User: The target is a LIM zinc-binding domain-containing protein from Tylenchina, possibly just one domain of it.

Target sequence: MNFSSGPRRKICYLCKQPIDVMAPKVEIQRQTVHKECFRCCICDEHLLPGYCAMDDGLCQIDFLFNHFGPLWFCHKHMMLGSGEKLEMLKQKMRNAGVNIA

Starting nanobody: QVQLVESGGGLVQAGGSLRLSCAASGRISGFSTVGWFRQAQGKEREFVATIYSPGGRTYYTNSVKGRFTISRDDATNTVYLQMNSLKPEDTAIYYCAAALRFPASEEYFKSNYDYWGQGTQVTVSS

The predicted pose of the binder on its target:
Amino acid sequence: MNFSSGPRRKICYLCKQPIDVMAPKVEIQRQTVHKECFRCCICDEHLLPGYCAMDDGLCQIDFLFNHFGPLWFCHKHMMLGSGEKLEMLKQKMRNAGVNIA
Amino acid sequence: QVQLVESGGGLVQAGGSLRLSCAASGRISGFSTVGWFRQAQGKEREFVATIYSPGGRTYYTNSVKGRFTISRDDATNTVYLQMNSLKPEDTAIYYCAAALRFPASEEYFKSNYDYWGQGTQVTVSS
Repeated sequence: MNFSSGPRRKICYLCKQPIDVMAPKVEIQRQTVHKECFRCCICDEHLLPGYCAMDDGLCQIDFLFNHFGPLWFCHKHMMLGSGEKLEMLKQKMRNAGVNIA
Repeated sequence: QVQLVESGGGLVQAGGSLRLSCAASGRISGFSTVGWFRQAQGKEREFVATIYSPGGRTYYTNSVKGRFTISRDDATNTVYLQMNSLKPEDTAIYYCAAALRFPASEEYFKSNYDYWGQGTQVTVSS
């Protein structure tokens, strides 16, 4: 008998781990994530469906994507221009002691 | 550059306890996740535990569940690994690791951590 040989459960786009069928999850822009993983990349606060946004332009910047993964922003931070978001992410890197090339 | 420094290792008898500490040159709260790995002589480095900054969610490898506790104290800028009921099989070099993102599946935890300490030796004698 062949018990599930592939990902029948959805994979969390953020943590890359399976999401249990009955676990709290969020569907956003055709991506599925754990509710607990769905947080602002600047402030780490929980994201509210309908009050968050991804910044597609910043996601194409390799050093940002490599350090932060998909770039979702909460209601407060989504209102910022991409340049302001970039500077805040750079500051988060500096606060952690990460070199910025 | 990020510097992670582990401390608290040493020699302990089986059944005993140790508390490891990981300090960072930057703010530990600036990382989205901090974790512990270990490497026994002749073996690959393996995942032990991780703690996520948002909400403090923790995750443990099966062999340490119920015995080890990872915690974070932002006031002391330190991540701890409390190791209880130690066994000789827990003997290893323990490494602190950190990232600005959440890790992937357990199989790839080490590949998702960008910053590593130099390690601290834990030796559990029978």

How does this design sit on the target?

Model: It has no reliably predicted position. The structures and binding effects discussed here all come from computation, not from experiment. Residues are numbered sequentially along each chain, with no antibody numbering scheme.

User: Explain what the binder change R27Q does to binding.

Model: It leaves predicted binding about the same. Neutral glutamine replaces a positive arginine in CDR1, but neither version settles on the target, so there are no contacts to compare. The starting design remains the current lead.

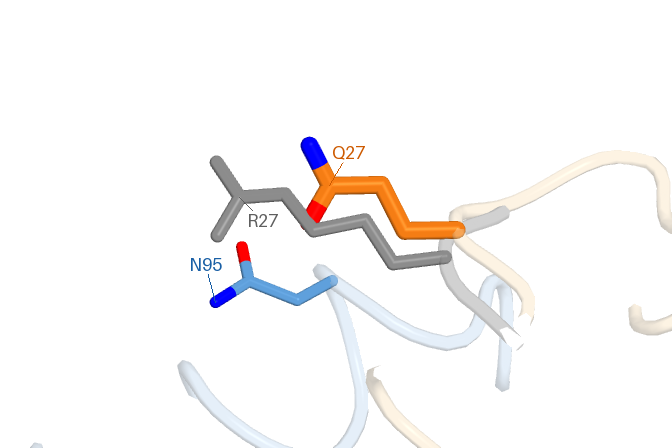
R27Q near target N95, with the old side chain gray, the new one orange and target residues blue. These views use one predicted model apiece and draw its polar contacts as dashes; the discussion ignores those that don't recur across predictions.

User: Give me a call on F102Y, E107S and S111T together: keep, cut or indifferent?

Model: Keep; predicted binding improves, and this mutant becomes the current lead. With these CDR3 changes, a pose emerges. Y102 lies against the target's R39 and D44, charged neighbors that may suit a ring with a polar hydroxyl. T111 grazes target Q17, while S107 makes no lasting contact. No single change can take the credit.

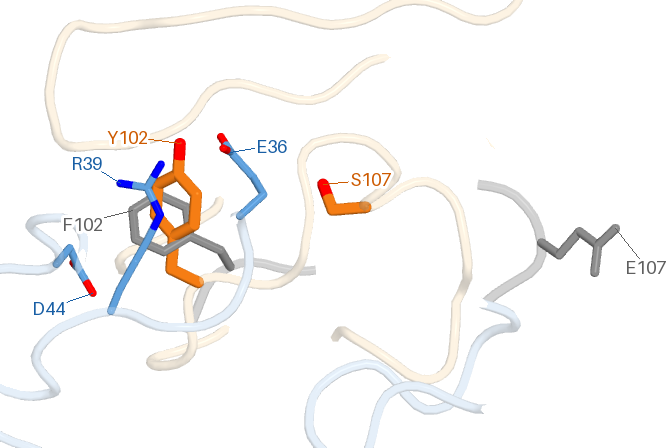
F102Y and E107S with target E36, R39 and D44, the old binder overlaid on the new pose.

User: Predict the direction in which L100M with Y115F shifts affinity.

Model: Downward; affinity likely drops, so the current lead stays. In its CDR3, L100 rests on the target's helical H67 and F68, while Y115 hydrogen-bonds to H67 and lies against V98. The mutant has no dependable pose. Phenylalanine lacks the hydroxyl for that bond and methionine is more flexible than leucine, so either could be responsible.

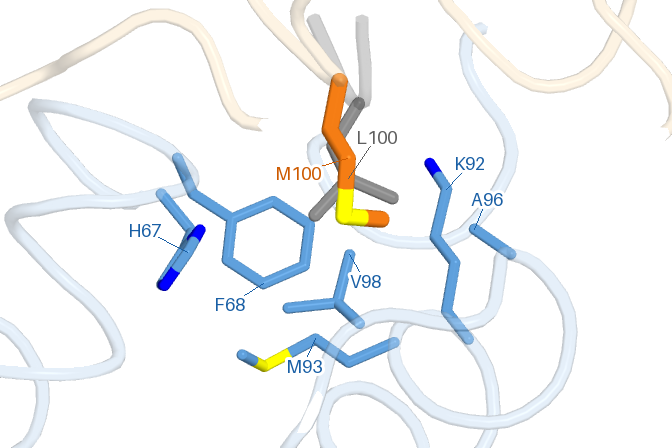
L100M among target H67, F68, M93 and V98.

User: In what direction, if any, would F109I move binding?

Model: Downward, by prediction, so it is dropped. F109 in CDR3 leans on the target's loop residue Q17, and with isoleucine the binder no longer docks convincingly. A flat ring probably covers that glutamine better than a shorter, branched side chain.

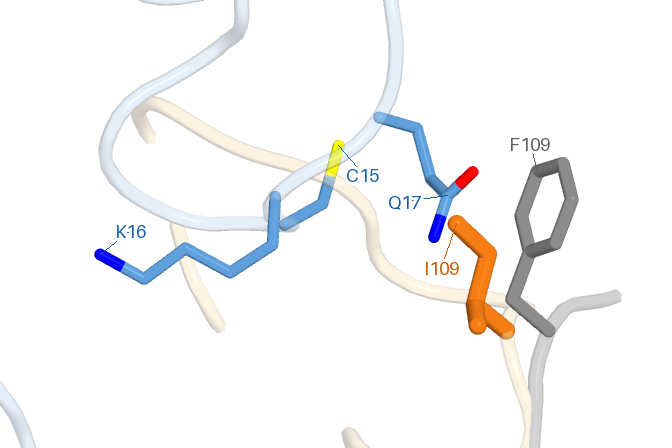
F109I overlaid on the lead's pose, near target C15, K16 and Q17.

User: Does G30S with L100F disrupt association with the target?

Model: No, predicted association is strongly promoted, and this mutant becomes the current lead. F100 keeps leucine's contacts with target H67 and F68 and also reaches K92, M93, A96 and V98. The larger ring seems to fill a mostly nonpolar pocket between helices. In CDR1, G30 only brushed target K92, N95 and A96, whereas S30 sits firmly against the latter two. The binder's Y115 also gains packing on H67. Both changes may contribute.

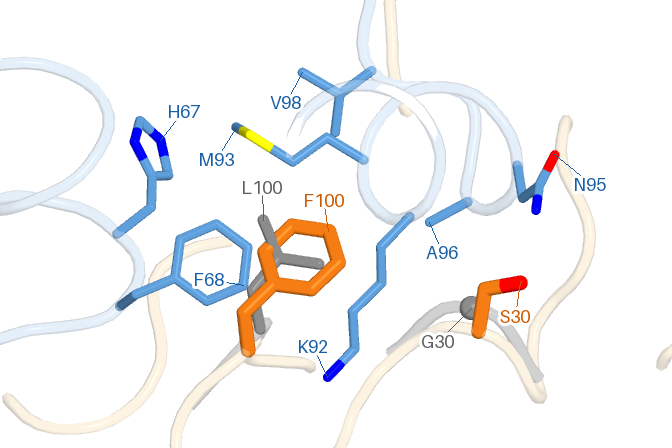
L100F and G30S with target H67, F68, K92, M93, N95, A96 and V98.

User: What does A104P do to binding?

Model: It impairs predicted binding and is set aside. A104 in CDR3 rests on H34, in a target strand, but proline makes no consistent contact. Its rigid backbone may hold the loop away from the surface here. The binder's R57 also leaves the like-charged target R39, a relief that apparently does not compensate.

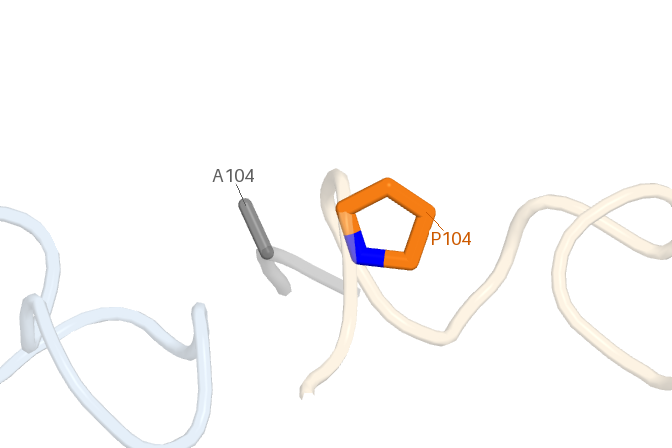
A104P with the old binder overlaid on the new pose and no target residue near enough to draw.

User: Keep, cut or indifferent on G26D with F100Y?

Model: Cut; predicted binding worsens sharply, and no clear pose remains. G26 in CDR1 skims target N95, A96 and G97, where aspartate would add bulk and charge. Tyrosine would push a hydroxyl into the largely nonpolar pocket that F100 occupies. Either could explain the loss.

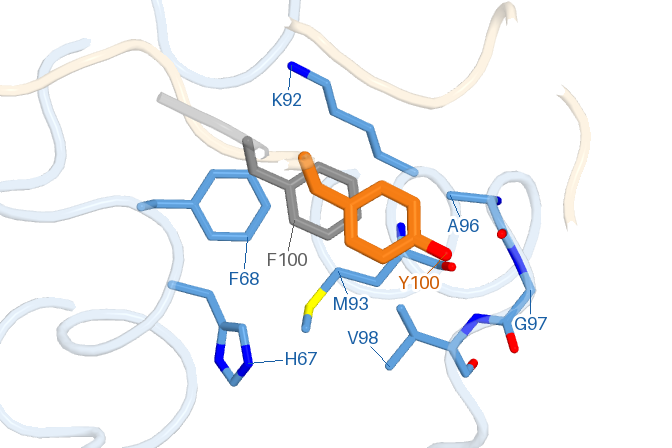
F100Y overlaid on the lead's pose, among target H67, F68, K92, M93 and V98.

User: Which way do G26E, Y102A and S105R shift affinity?

Model: Downward; affinity likely drops a long way, so the current lead stands. The mutant finds no settled position. Alanine removes the ring that lies on target R39 and D44, and glutamate puts an acid at position 26. A bulky arginine also replaces CDR3's S105, whose backbone hydrogen-bonds to target E36. Their effects cannot be separated.

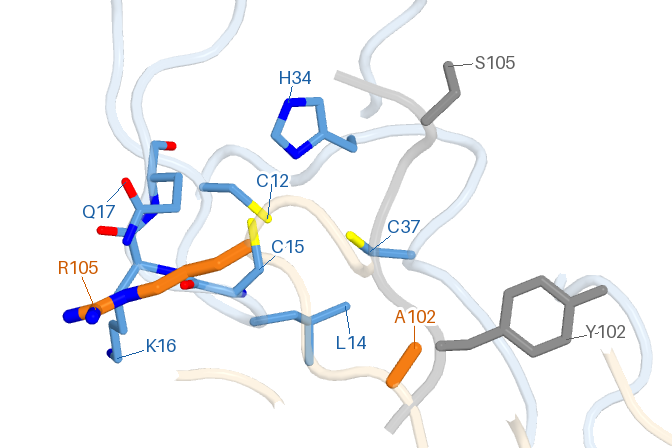
Y102A and S105R overlaid on the lead's pose, with target C15, K16, Q17, H34 and C37.

User: Where, if anywhere, would S32D, Y102F and S107L move binding?

Model: Far downward in the model, with no trustworthy pose, so none is kept. S32 in CDR1 hydrogen-bonds to target D44 and K92, and aspartate might suit the lysine but repel D44. Position 102 loses its hydroxyl beside R39 and D44, while leucine enlarges S107, which in the current lead lies against target Q17. Any of them may matter.

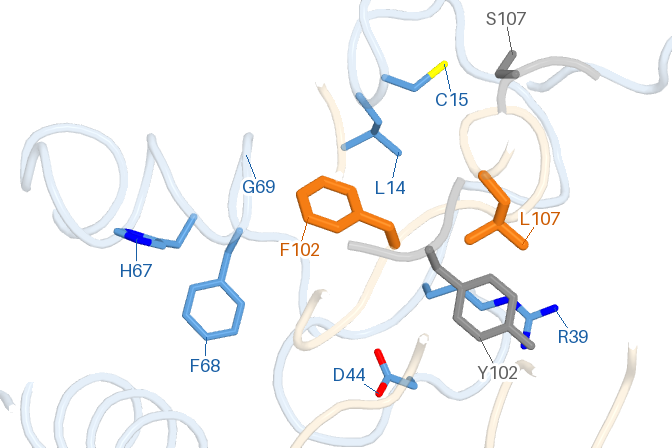
Y102F and S107L overlaid on the lead's pose, with target L14, C15, R39, D44 and F68.

User: Do S30T, P103W and F109Y disrupt association?

Model: Yes, predicted association is severely disrupted, and the mutant is discarded. In the current lead, S30 meets target N95 and A96, P103 in CDR3 grazes C37, and F109 covers Q17. Every replacement is larger, and the pose becomes uncertain. Tryptophan is the biggest jump, but crowding there is only a guess.

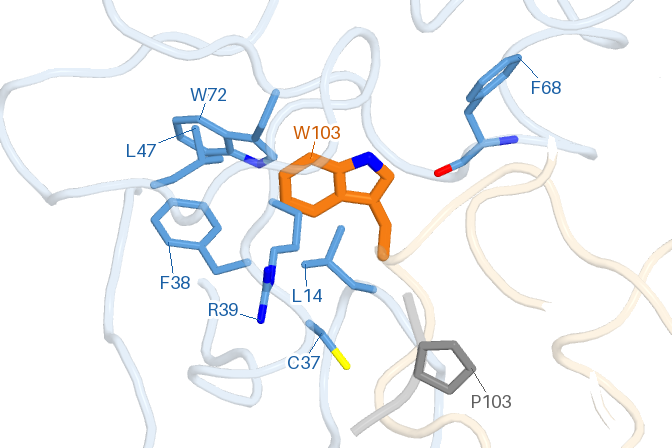
P103W overlaid on the lead's pose, near target L14, C37, R39 and F68.

User: Explain the effect of S32Y, R57A and D114G.

Model: They greatly impair predicted binding and are not kept. Y32 trades serine's hydrogen bonds to target D44 and K92 for bonds to R39 and the E36 backbone. It packs on R39 and D44 as the pose shifts, perhaps displacing Y102, which loses both. A104 also leaves target H34. In CDR2, alanine removes R57's salt bridge to E36, along with its unfavorable closeness to R39. In CDR3, G114 gives up slight contact with target N66 and H67.

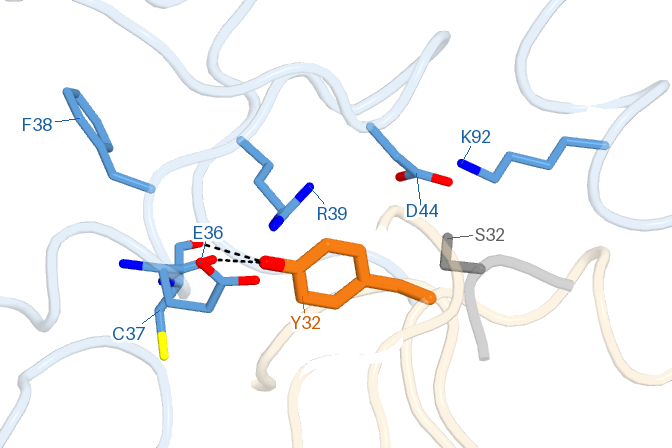
S32Y with target E36, R39, D44 and K92.

User: What is your call on S32I with A104E?

Model: Cut; predicted binding is much worse. Isoleucine cannot make serine's hydrogen bonds and only brushes target D44. E104 leaves target H34 and just reaches K16. As the binder shifts, its Y52, R57 and Y59 find target C15, H34 and Q17 respectively, but S30 loses N95 and Y102 loses R39. The new contacts seem a poor exchange.

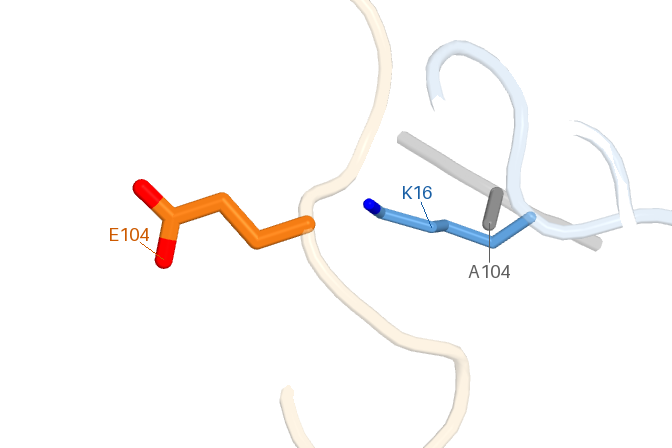
A104E near target K16, the old binder overlaid on the new pose.

User: Predict how F31R with Y102L shifts affinity.

Model: Steeply downward, most likely, so the current lead stays. The mutant has no well-defined pose. F31 in CDR1 rests on target A96, and arginine would bring positive charge to a helix that already carries K92. Leucine removes the ring and hydroxyl facing R39 and D44. Both are plausible costs.

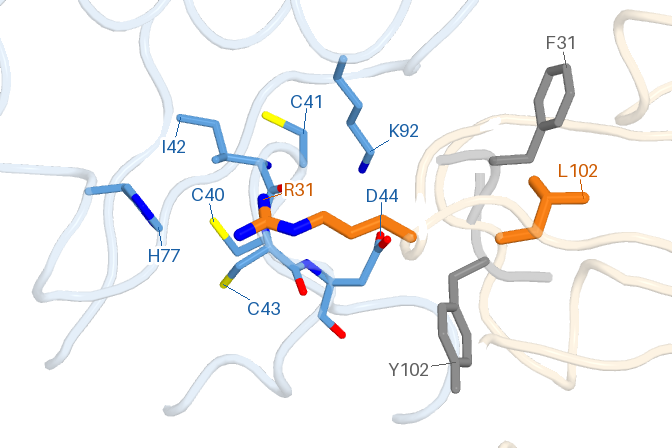
F31R and Y102L overlaid on the lead's pose, with target C43, D44 and K92.

User: In what direction would G26D with S105Q move binding?

Model: Far downward, as modelled, and both are dropped. The binder takes a different pose. D26 loses glycine's light touch on target N95, A96 and G97, while Q105 loses the backbone bond to E36 and only skims K16. Every mutant with an acid at 26 has fared poorly, though always alongside other changes.

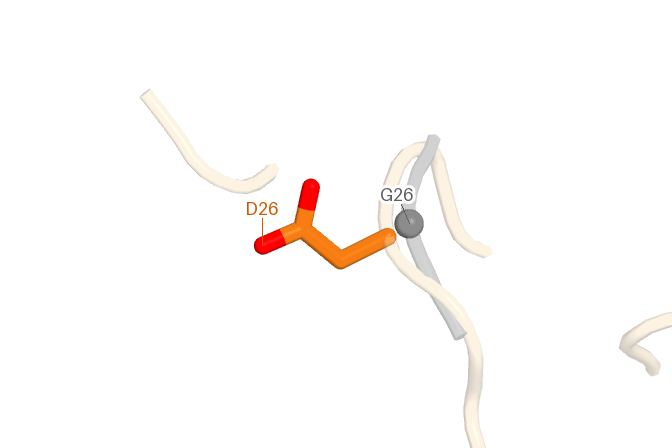
G26D with the old binder overlaid on the new pose and no target residue near enough to draw.

User: Does A99T with A104P disrupt association?

Model: No, predicted association is promoted, and this mutant becomes the current lead. T99 in CDR3 lightly touches target H67, where alanine made no regular contact. P104 keeps alanine's contact with H34 and adds C15 and C37, although Y102 loses D44. A104P alone hurt the same parent, so T99 makes the difference here, perhaps by shaping the loop so that proline can land. Its value without proline is unknown.

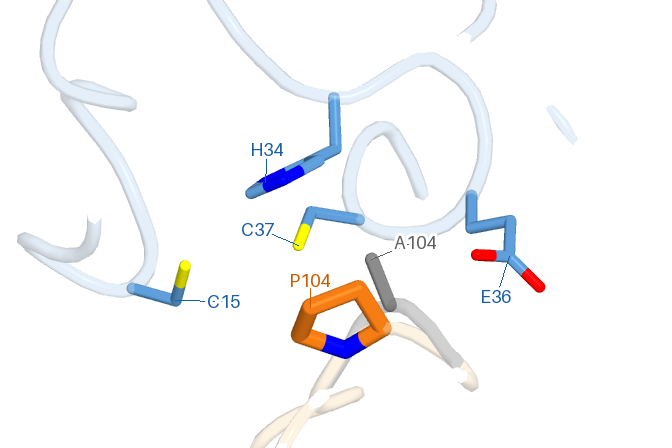
A104P with target C15, H34, E36 and C37.

User: What does P103L do to binding?

Model: It enhances predicted binding and is carried into the current lead. Proline grazed target C37, and leucine grazes C15 as well. Y102 regains D44, while the binder's R101 loses a hydrogen bond to the target's N66 backbone and Y115 leaves V98. These mixed contacts do not fully explain the gain, though a freer backbone may help the loop settle.

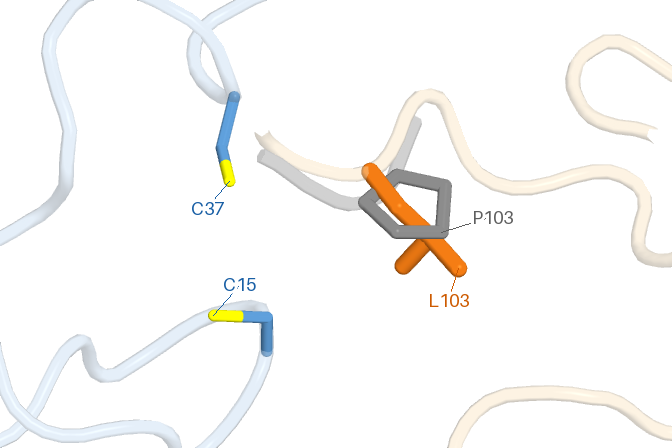
P103L beside target C15 and C37.

User: R27Y with F100I: keep, cut or indifferent?

Model: Cut; predicted binding worsens greatly. Y27 preserves arginine's packing and backbone-to-backbone hydrogen bond with target N95. I100 holds H67 and F68 but loses K92, M93, A96 and V98, which makes an underfilled pocket the likelier cause. The binder's Y115 swaps packing on H67 for V98, and its E106 gains a hydrogen bond to target H34, apparently too little to compensate.

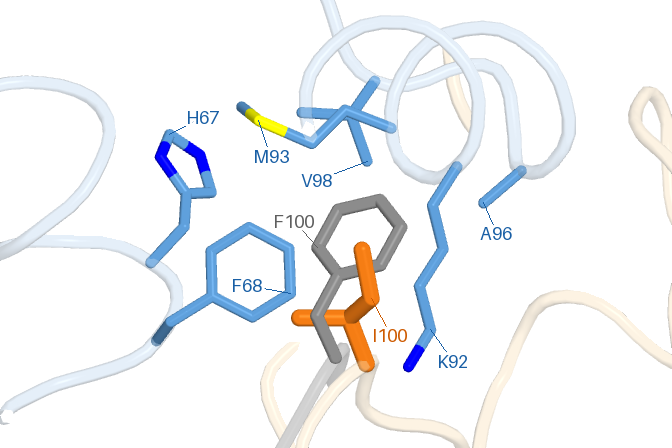
F100I among target H67, F68, K92, M93, A96 and V98.

User: Which way does Y102N with N112W shift affinity?

Model: Downward; affinity likely drops, so the current lead stays. N102 still meets target R39 and hydrogen-bonds to D44. In CDR3, W112 packs on target C15, K16 and Q17, where asparagine only brushed C15 and Q17. The binder's Y52, Y59 and R101 also gain contacts with target R39, E36 and N66 respectively, but S105 loses a hydrogen bond to E36. That loss or the missing tyrosine ring may matter, though the contacts give no clear explanation.

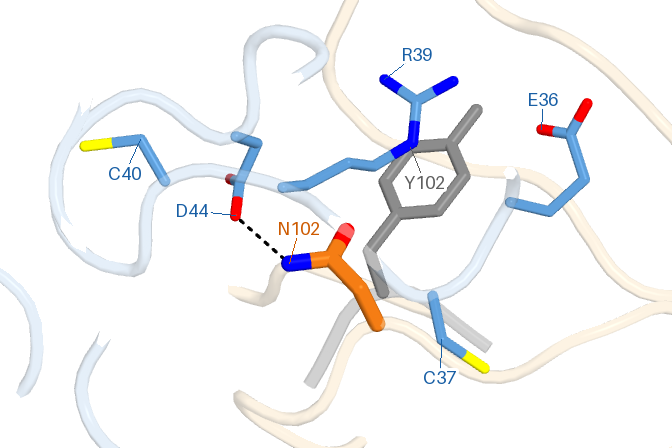
Y102N with target E36, R39 and D44.

User: Which design comes out best overall?

Model: The one carrying G30S, A99T, L100F, F102Y, P103L, A104P, E107S and S111T. It has a confidently modelled interface and far better predicted binding than the start.

Final sequence: QVQLVESGGGLVQAGGSLRLSCAASGRISSFSTVGWFRQAQGKEREFVATIYSPGGRTYYTNSVKGRFTISRDDATNTVYLQMNSLKPEDTAIYYCAATFRYLPSESYFKTNYDYWGQGTQVTVSS

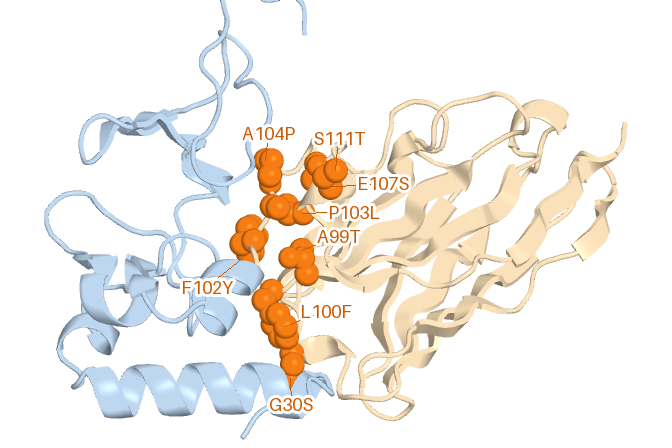
The final complex, with the target pale blue, the binder pale orange and side chains that differ from the start as orange spheres.

User: What does this target want from a binder?

Model: The predictions favor phenylalanine at binder position 100, filling the pocket of target H67, F68, K92, M93, A96 and V98, with Y115 bonding to H67 alongside. The charged patch seems to suit small polar side chains and a tyrosine: S32 bridges target D44 and K92, Y102 covers R39 and D44, and S105 bonds to E36, which also pairs with R57.

At the edges, the favored design lays S30 and F31 against the target's N95–A96 stretch and keeps an aromatic F109 on Q17. P104 fits against target C15, H34 and C37 when T99 is present, and leucine beats proline at 103.

The predictions argue against isoleucine at 109 and against P104 without T99. Less certainly, because these changes came in groups, they disfavor acids at 26, bulky or acidic residues at 32, larger residues at 105, and replacing F100 or Y102.